# Side-chain choices in a minibinder against a bacterial CCA-adding enzyme domain

The starting design, a 71-residue minibinder, laid its helix and the neighbouring strands against a mostly helical face of a bacterial CCA-adding enzyme C-terminal domain-containing protein. All structures and binding outcomes here came from computer models, and none was measured.

Target sequence: MRLSGDLRDYLMKLTRLHLRPIALAGEGVTDSAVRRLMREAGEDVDDLMILCRADITTKQVARQARYMANFERVEVLMADVMVRDEMRAFQSPVRGDEIMAVCGIEPGPVVGRLKTAIEEAILEGQIENTHAAALAYLHEIKDGIINAGD

Starting binder: QNNEFGVDLSNAIVLVEERGLTIYKVPEEGLYLAIYRRGGRSFELAREATASVTLISFVKEALRKFRELLQ

The binder's helix ran from the target's D46 and E75, past M82 and E86, to F90. Its strands covered the target's A79, V83 and M87 and reached L123. Each candidate was built on, and compared with, the best so far, called the working design.

## The loop at position 19 and the binder's helix

The first candidate combined R19H and S57E. Binder R19 had rested on target M87, while S57 grazed target D46. The pair scored below the working design. H19 still met M87, but E57 pressed a negative charge against D46, a plausible cost. Binder Y36 also lost its hydrogen bond to the backbone of target L123.

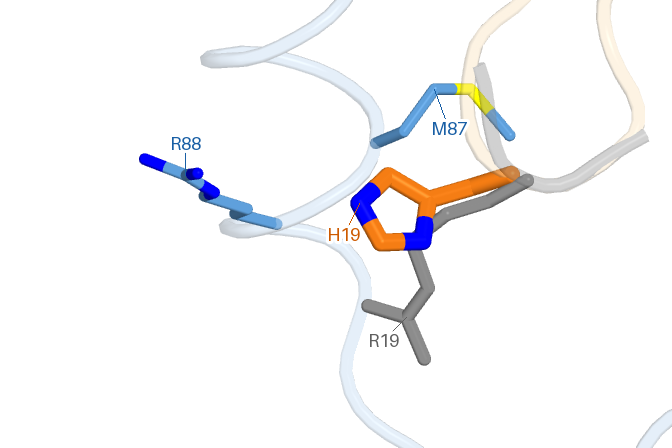
R19H near target M87 and R88, with the old binder overlaid on the new pose, the old side chain gray, the new one orange and target residues blue. In every panel, a dashed line is a polar contact in that particular model; some don't hold up in repeat predictions, and the text doesn't count them.

Next came F66L with L70N. F66 had touched the target's E86 and M87, and L70 had lain on F90 with a backbone hydrogen bond to N129. Predicted affinity fell. L66 kept only M87, N70 hardly reached F90, and the Y36 hydrogen bond again disappeared. Asparagine probably covered the aromatic ring poorly, though either substitution could have contributed.

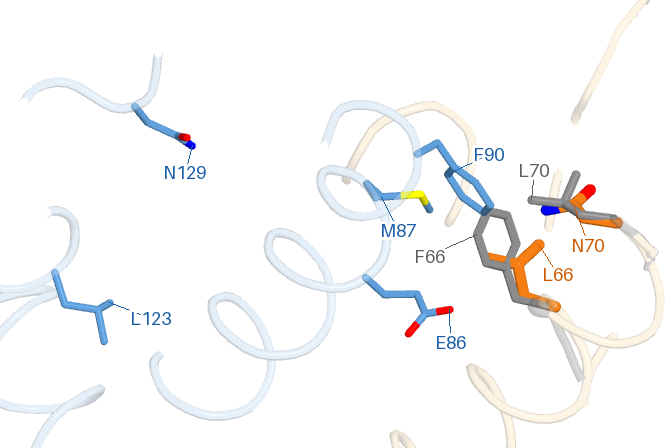
F66L and L70N near target E86, M87 and F90.

K60R and L70I changed the helix residues lying on target M82 and F90, respectively. Together they were predicted to be tolerated, with no real gain. R60 only brushed V45, D46 and M82, whereas I70 kept both of leucine's interactions, as might be expected of a similar hydrophobic side chain.

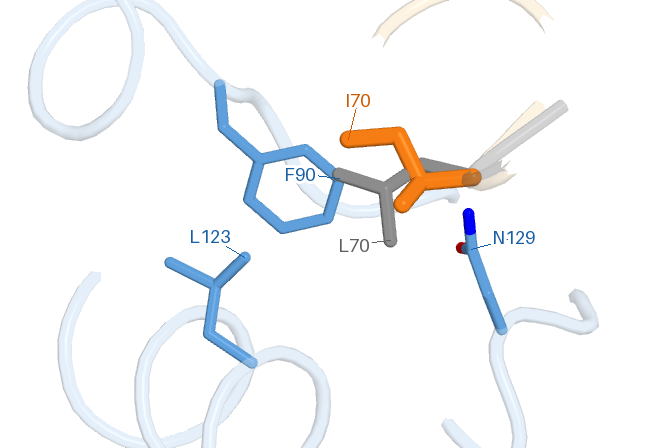
L70I near target F90, L123 and N129.

R19I and V59N replaced residues touching target M87 and M82. They were predicted to impair binding severely, and no reliable pose emerged. An amide may have suited the methionine surface less well than valine, but the two effects were not separated.

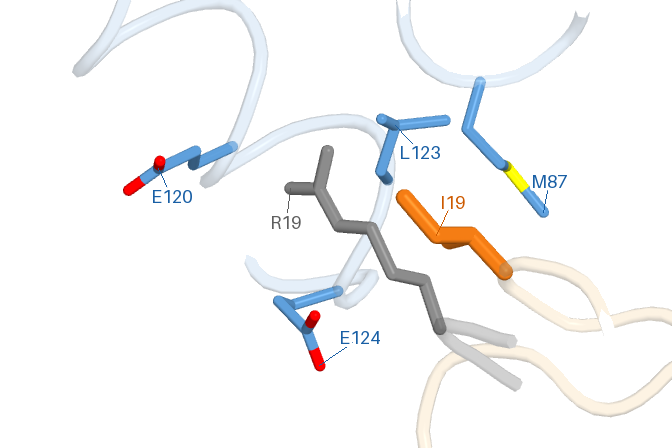
R19I overlaid on the earlier pose, near target M87 and L123.

R19M alone put methionine in place of the arginine on target M87. Predicted affinity fell sharply, and the model could not place the binder with confidence. A flexible hydrophobic partner for M87 was apparently not enough.

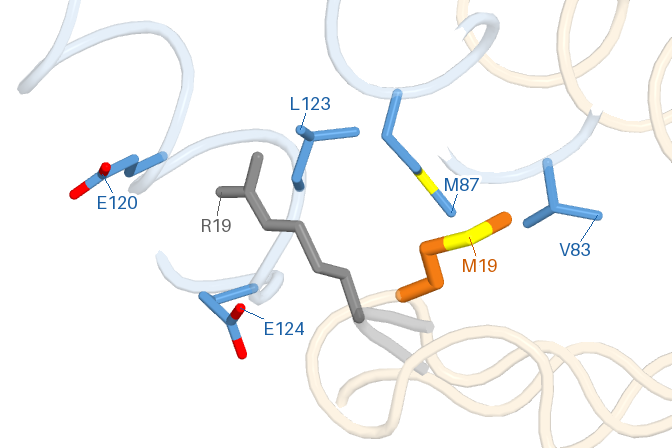
R19M overlaid on the earlier pose, near target V83 and M87.

I56V shortened a helix residue that had touched target D46, E75, M78 and M82. It scored level with the working design. V56 retained the two methionines and binder V59 picked up target A79, suggesting that the nonpolar contacts mattered more here than those with the acids.

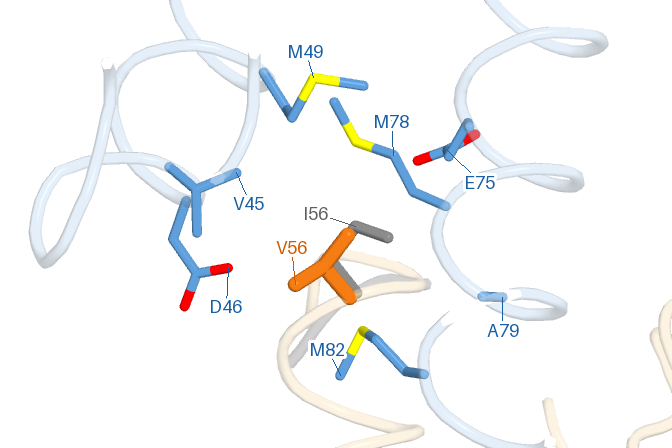
I56V near target D46, E75, M78 and M82.

## The strand edge and the surface around M82

V16H was paired with S57N. V16 had sat against target A79, D80 and V83, and S57 at the margin of D46. The pair was predicted to diminish binding. H16 hydrogen-bonded to D80 and N57 leaned on D46, but the pose shifted and binder E18 lost V83 and R84. The bulkier histidine may have displaced the strand.

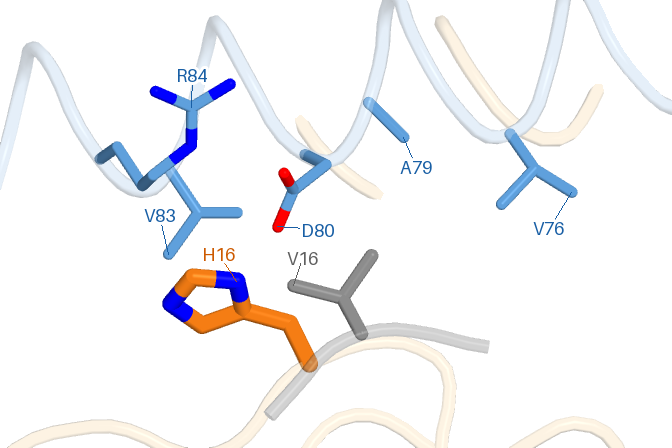
V16H near target A79, D80, V83 and R84.

R19V put a small branched residue where arginine had met target M87. Predicted affinity was essentially unchanged, and V19 kept that contact. The positive charge therefore seemed dispensable, although the contacts did not explain why valine fared so much better than methionine.

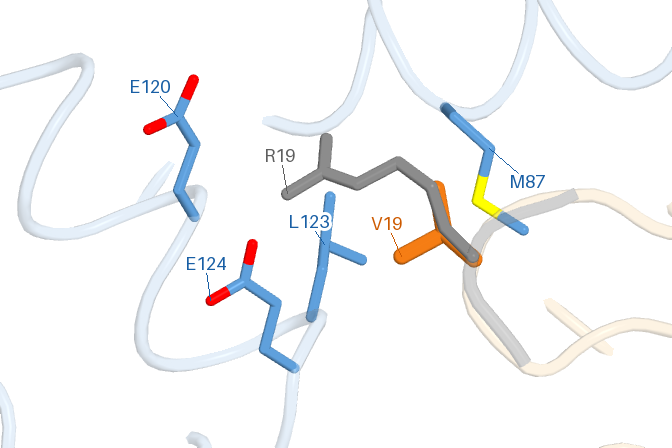
R19V near target M87, E120 and L123.

Another candidate joined R19Q, at the same M87 contact, with L63N, where leucine had covered target M82, V83 and E86. It was predicted to improve binding and became the working design. Q19 stayed on M87, while N63 gave up V83, kept E86 and hydrogen-bonded to the backbone of M82. That bond may have outweighed the lost hydrophobic contact, but neither substitution was tried alone.

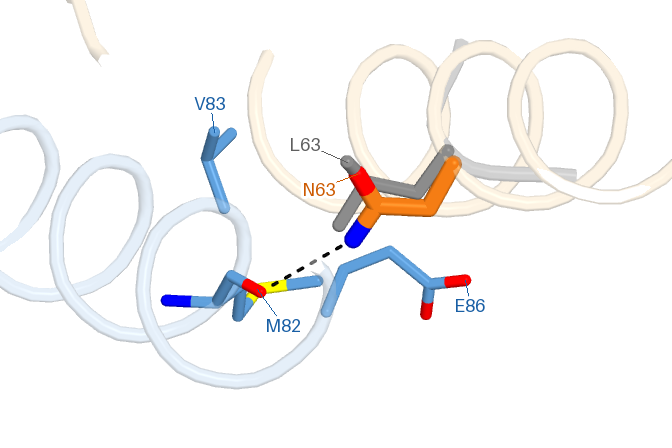
L63N near target M82, V83 and E86.

V59I and Q71Y enlarged a residue now lying on target A79 and M82, and the binder's terminal residue, which skimmed N129. The combination was predicted to be highly damaging and gave no trustworthy pose. Crowding at position 59 was one possibility, the terminal tyrosine another.

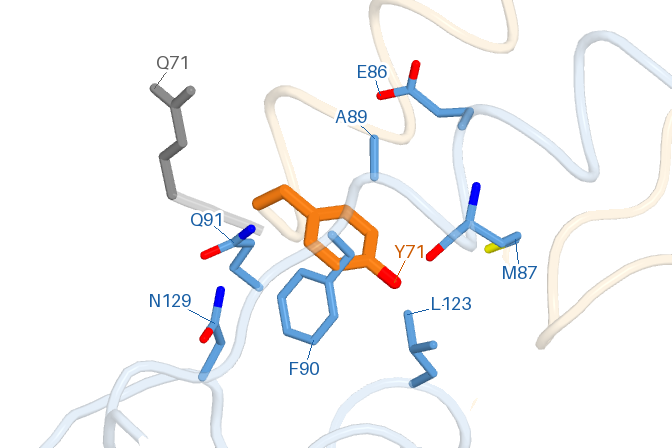
Q71Y overlaid on the earlier pose, near target F90 and N129.

I56V returned alongside K60L, altering the contact with target D46, E75, M78 and M82 and replacing the lysine on M82. This candidate scored far below the working design, with its placement uncertain. Since I56V had been tolerated in the starting design, K60L was the likelier cause.

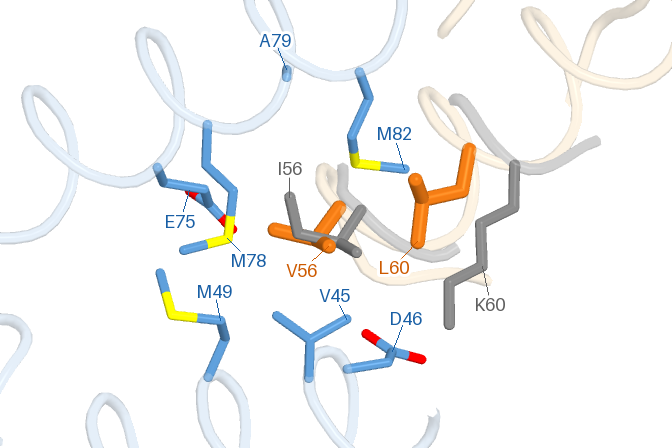
I56V and K60L overlaid on the earlier pose, near target M78 and M82.

E18L came with R41K. Binder E18 had touched target V83 and formed a salt bridge with R84, despite lying against the like-charged D80, while R41 had no stable partner. Predicted affinity dropped steeply. L18 still touched V83 and R84, and K41 reached E124. Losing the salt bridge may have cost more than relieving the repulsion gained, though R41K could have shared responsibility.

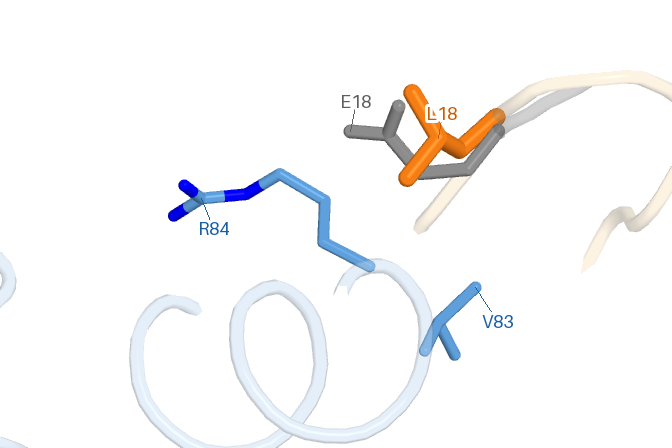
E18L near target V83 and R84, with the old binder overlaid on the new pose.

## The two ends of the binder's helix

I56Y introduced an aromatic ring where isoleucine had met target D46, E75, M78 and M82. It was predicted to diminish binding greatly. Y56 touched V45, D46 and M82 but not M78 or E75. Binder K60 lost M82 and L70 lost its hydrogen bond to N129, hinting that the helix sat less well in this model.

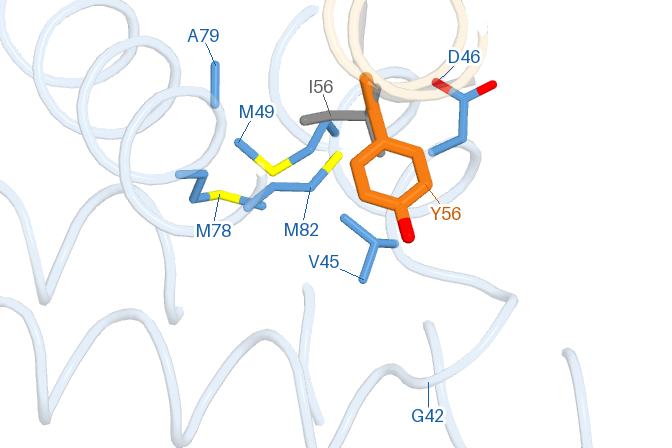
I56Y near target V45, D46, M78 and M82.

I56Y was then tried, at that same patch, with T50E, which changed a loop residue with no lasting target contact. The pair was predicted to be advantageous, and both substitutions were carried forward. Y56 now reached target M78 as well as V45, D46 and M82, though K60 again slipped off M82. Only T50E distinguished this candidate from the previous one, yet E50 made no steady contact either. It may have helped the ring settle indirectly, but the contacts left the reversal largely unexplained.

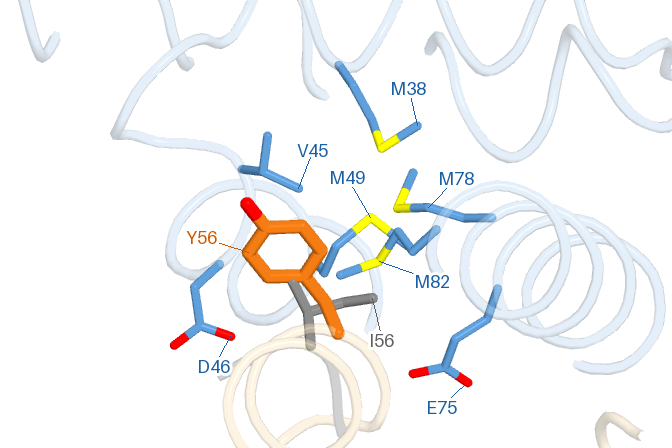
I56Y near target M38, V45, M78 and M82.

K60M and L70P replaced the lysine, now only grazing target M82, and the leucine on F90. The candidate scored well below the working design and had no dependable pose. Proline lacks the backbone NH that a helix needs and could have distorted its end, but K60M could not be excluded.

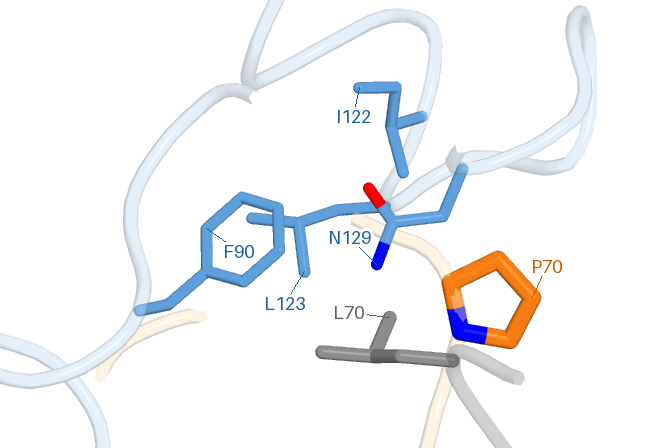
L70P overlaid on the earlier pose, near target F90, L123 and N129.

I23K and Y56R put positive charges at a strand position glancing off target V83 and in place of the ring on V45, D46, M78 and M82. They were predicted to be very damaging, and the binder's position was unresolved. Both charges would have faced partly nonpolar surfaces, perhaps at a cost that nearby D46 could not repay.

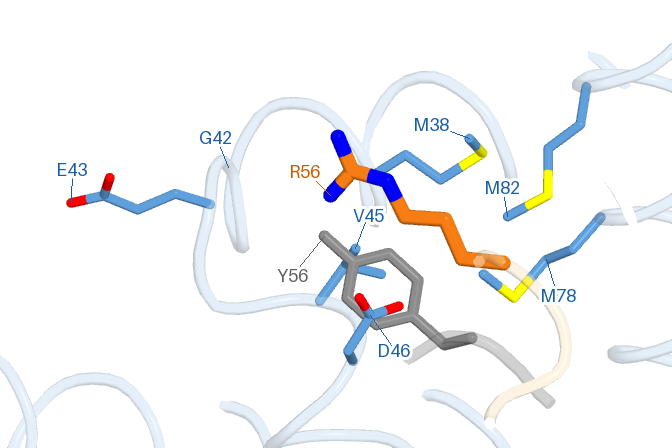
Y56R near target V45, D46, M78 and M82.

K60I by itself changed the lysine at the edge of target M82. Predicted affinity fell a long way, with no convincing pose. So light a contact hardly explained the loss. However, every candidate with a nonpolar residue here had fared badly while arginine had been tolerated, suggesting a need for a long, charged side chain.

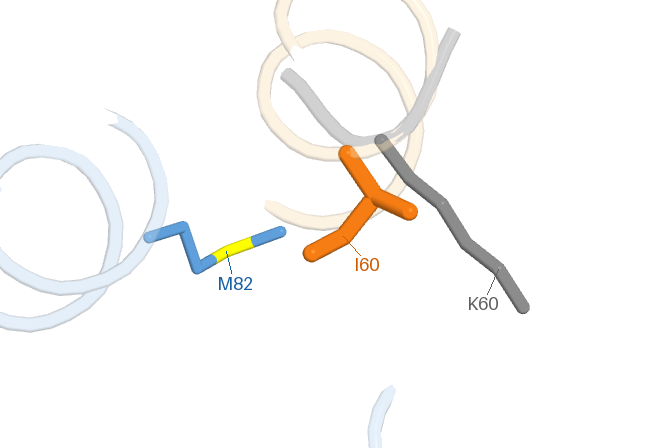
K60I overlaid on the earlier pose, near target M82.

F66L alone removed the ring lying on target E86 and M87. It was predicted to boost binding and was kept. L66 touched only M87. Elsewhere in the binder, R41 gained a hydrogen bond to the backbone of target I122 and K60 regained M82, while L21 left M87 and R67 packed less against E86. The smaller residue may have let the binder settle more comfortably. This cast suspicion on L70N in the earlier pairing, although the background had since changed.

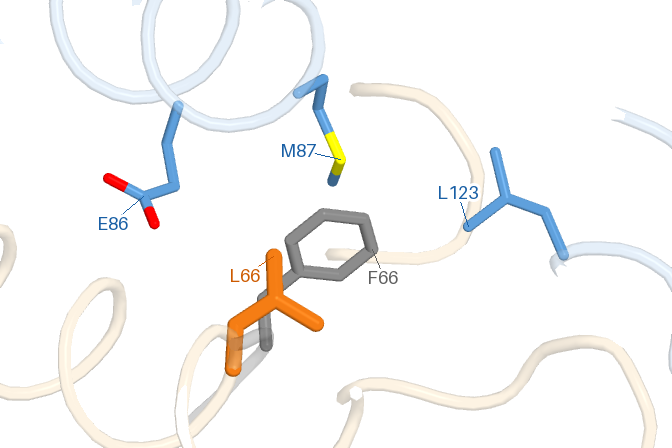
F66L near target E86, M87 and L123.

## The interface as a whole

The best design carried R19Q, T50E, I56Y, L63N and F66L. It scored far above the start, with a confidently modelled interface.

Final binder: QNNEFGVDLSNAIVLVEEQGLTIYKVPEEGLYLAIYRRGGRSFELAREAEASVTLYSFVKEANRKLRELLQ

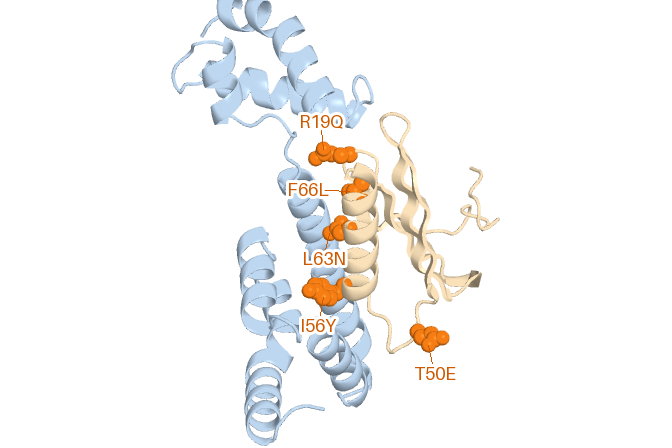
The final complex, with the target pale blue, the binder pale orange and side chains that differ from the start as orange spheres.

The predictions favored nonpolar cover along the target's A79, M82, V83, M87 and F90. In the binder, that meant small V16 and V59, leucines at 21, 55 and 66, and leucine or isoleucine at 70. Tyrosine at 56 spanned the target's M38, V45, M78 and M82, but was favored only together with E50.

Polar partners completed the modelled interface. Binder N63, which arrived with Q19, bonded to the backbone of target M82. Binder E18 paired with target R84, R67 with E86, and R38 with E120 and E124. The predictions argued against methionine at 19 and nonpolar residues at 60. More tentatively, since these came in pairs, they disfavored changing V16 or V59, removing the acid at 18, adding an acid at 57, placing positive charges at 23 and 56, and putting asparagine or proline at 70.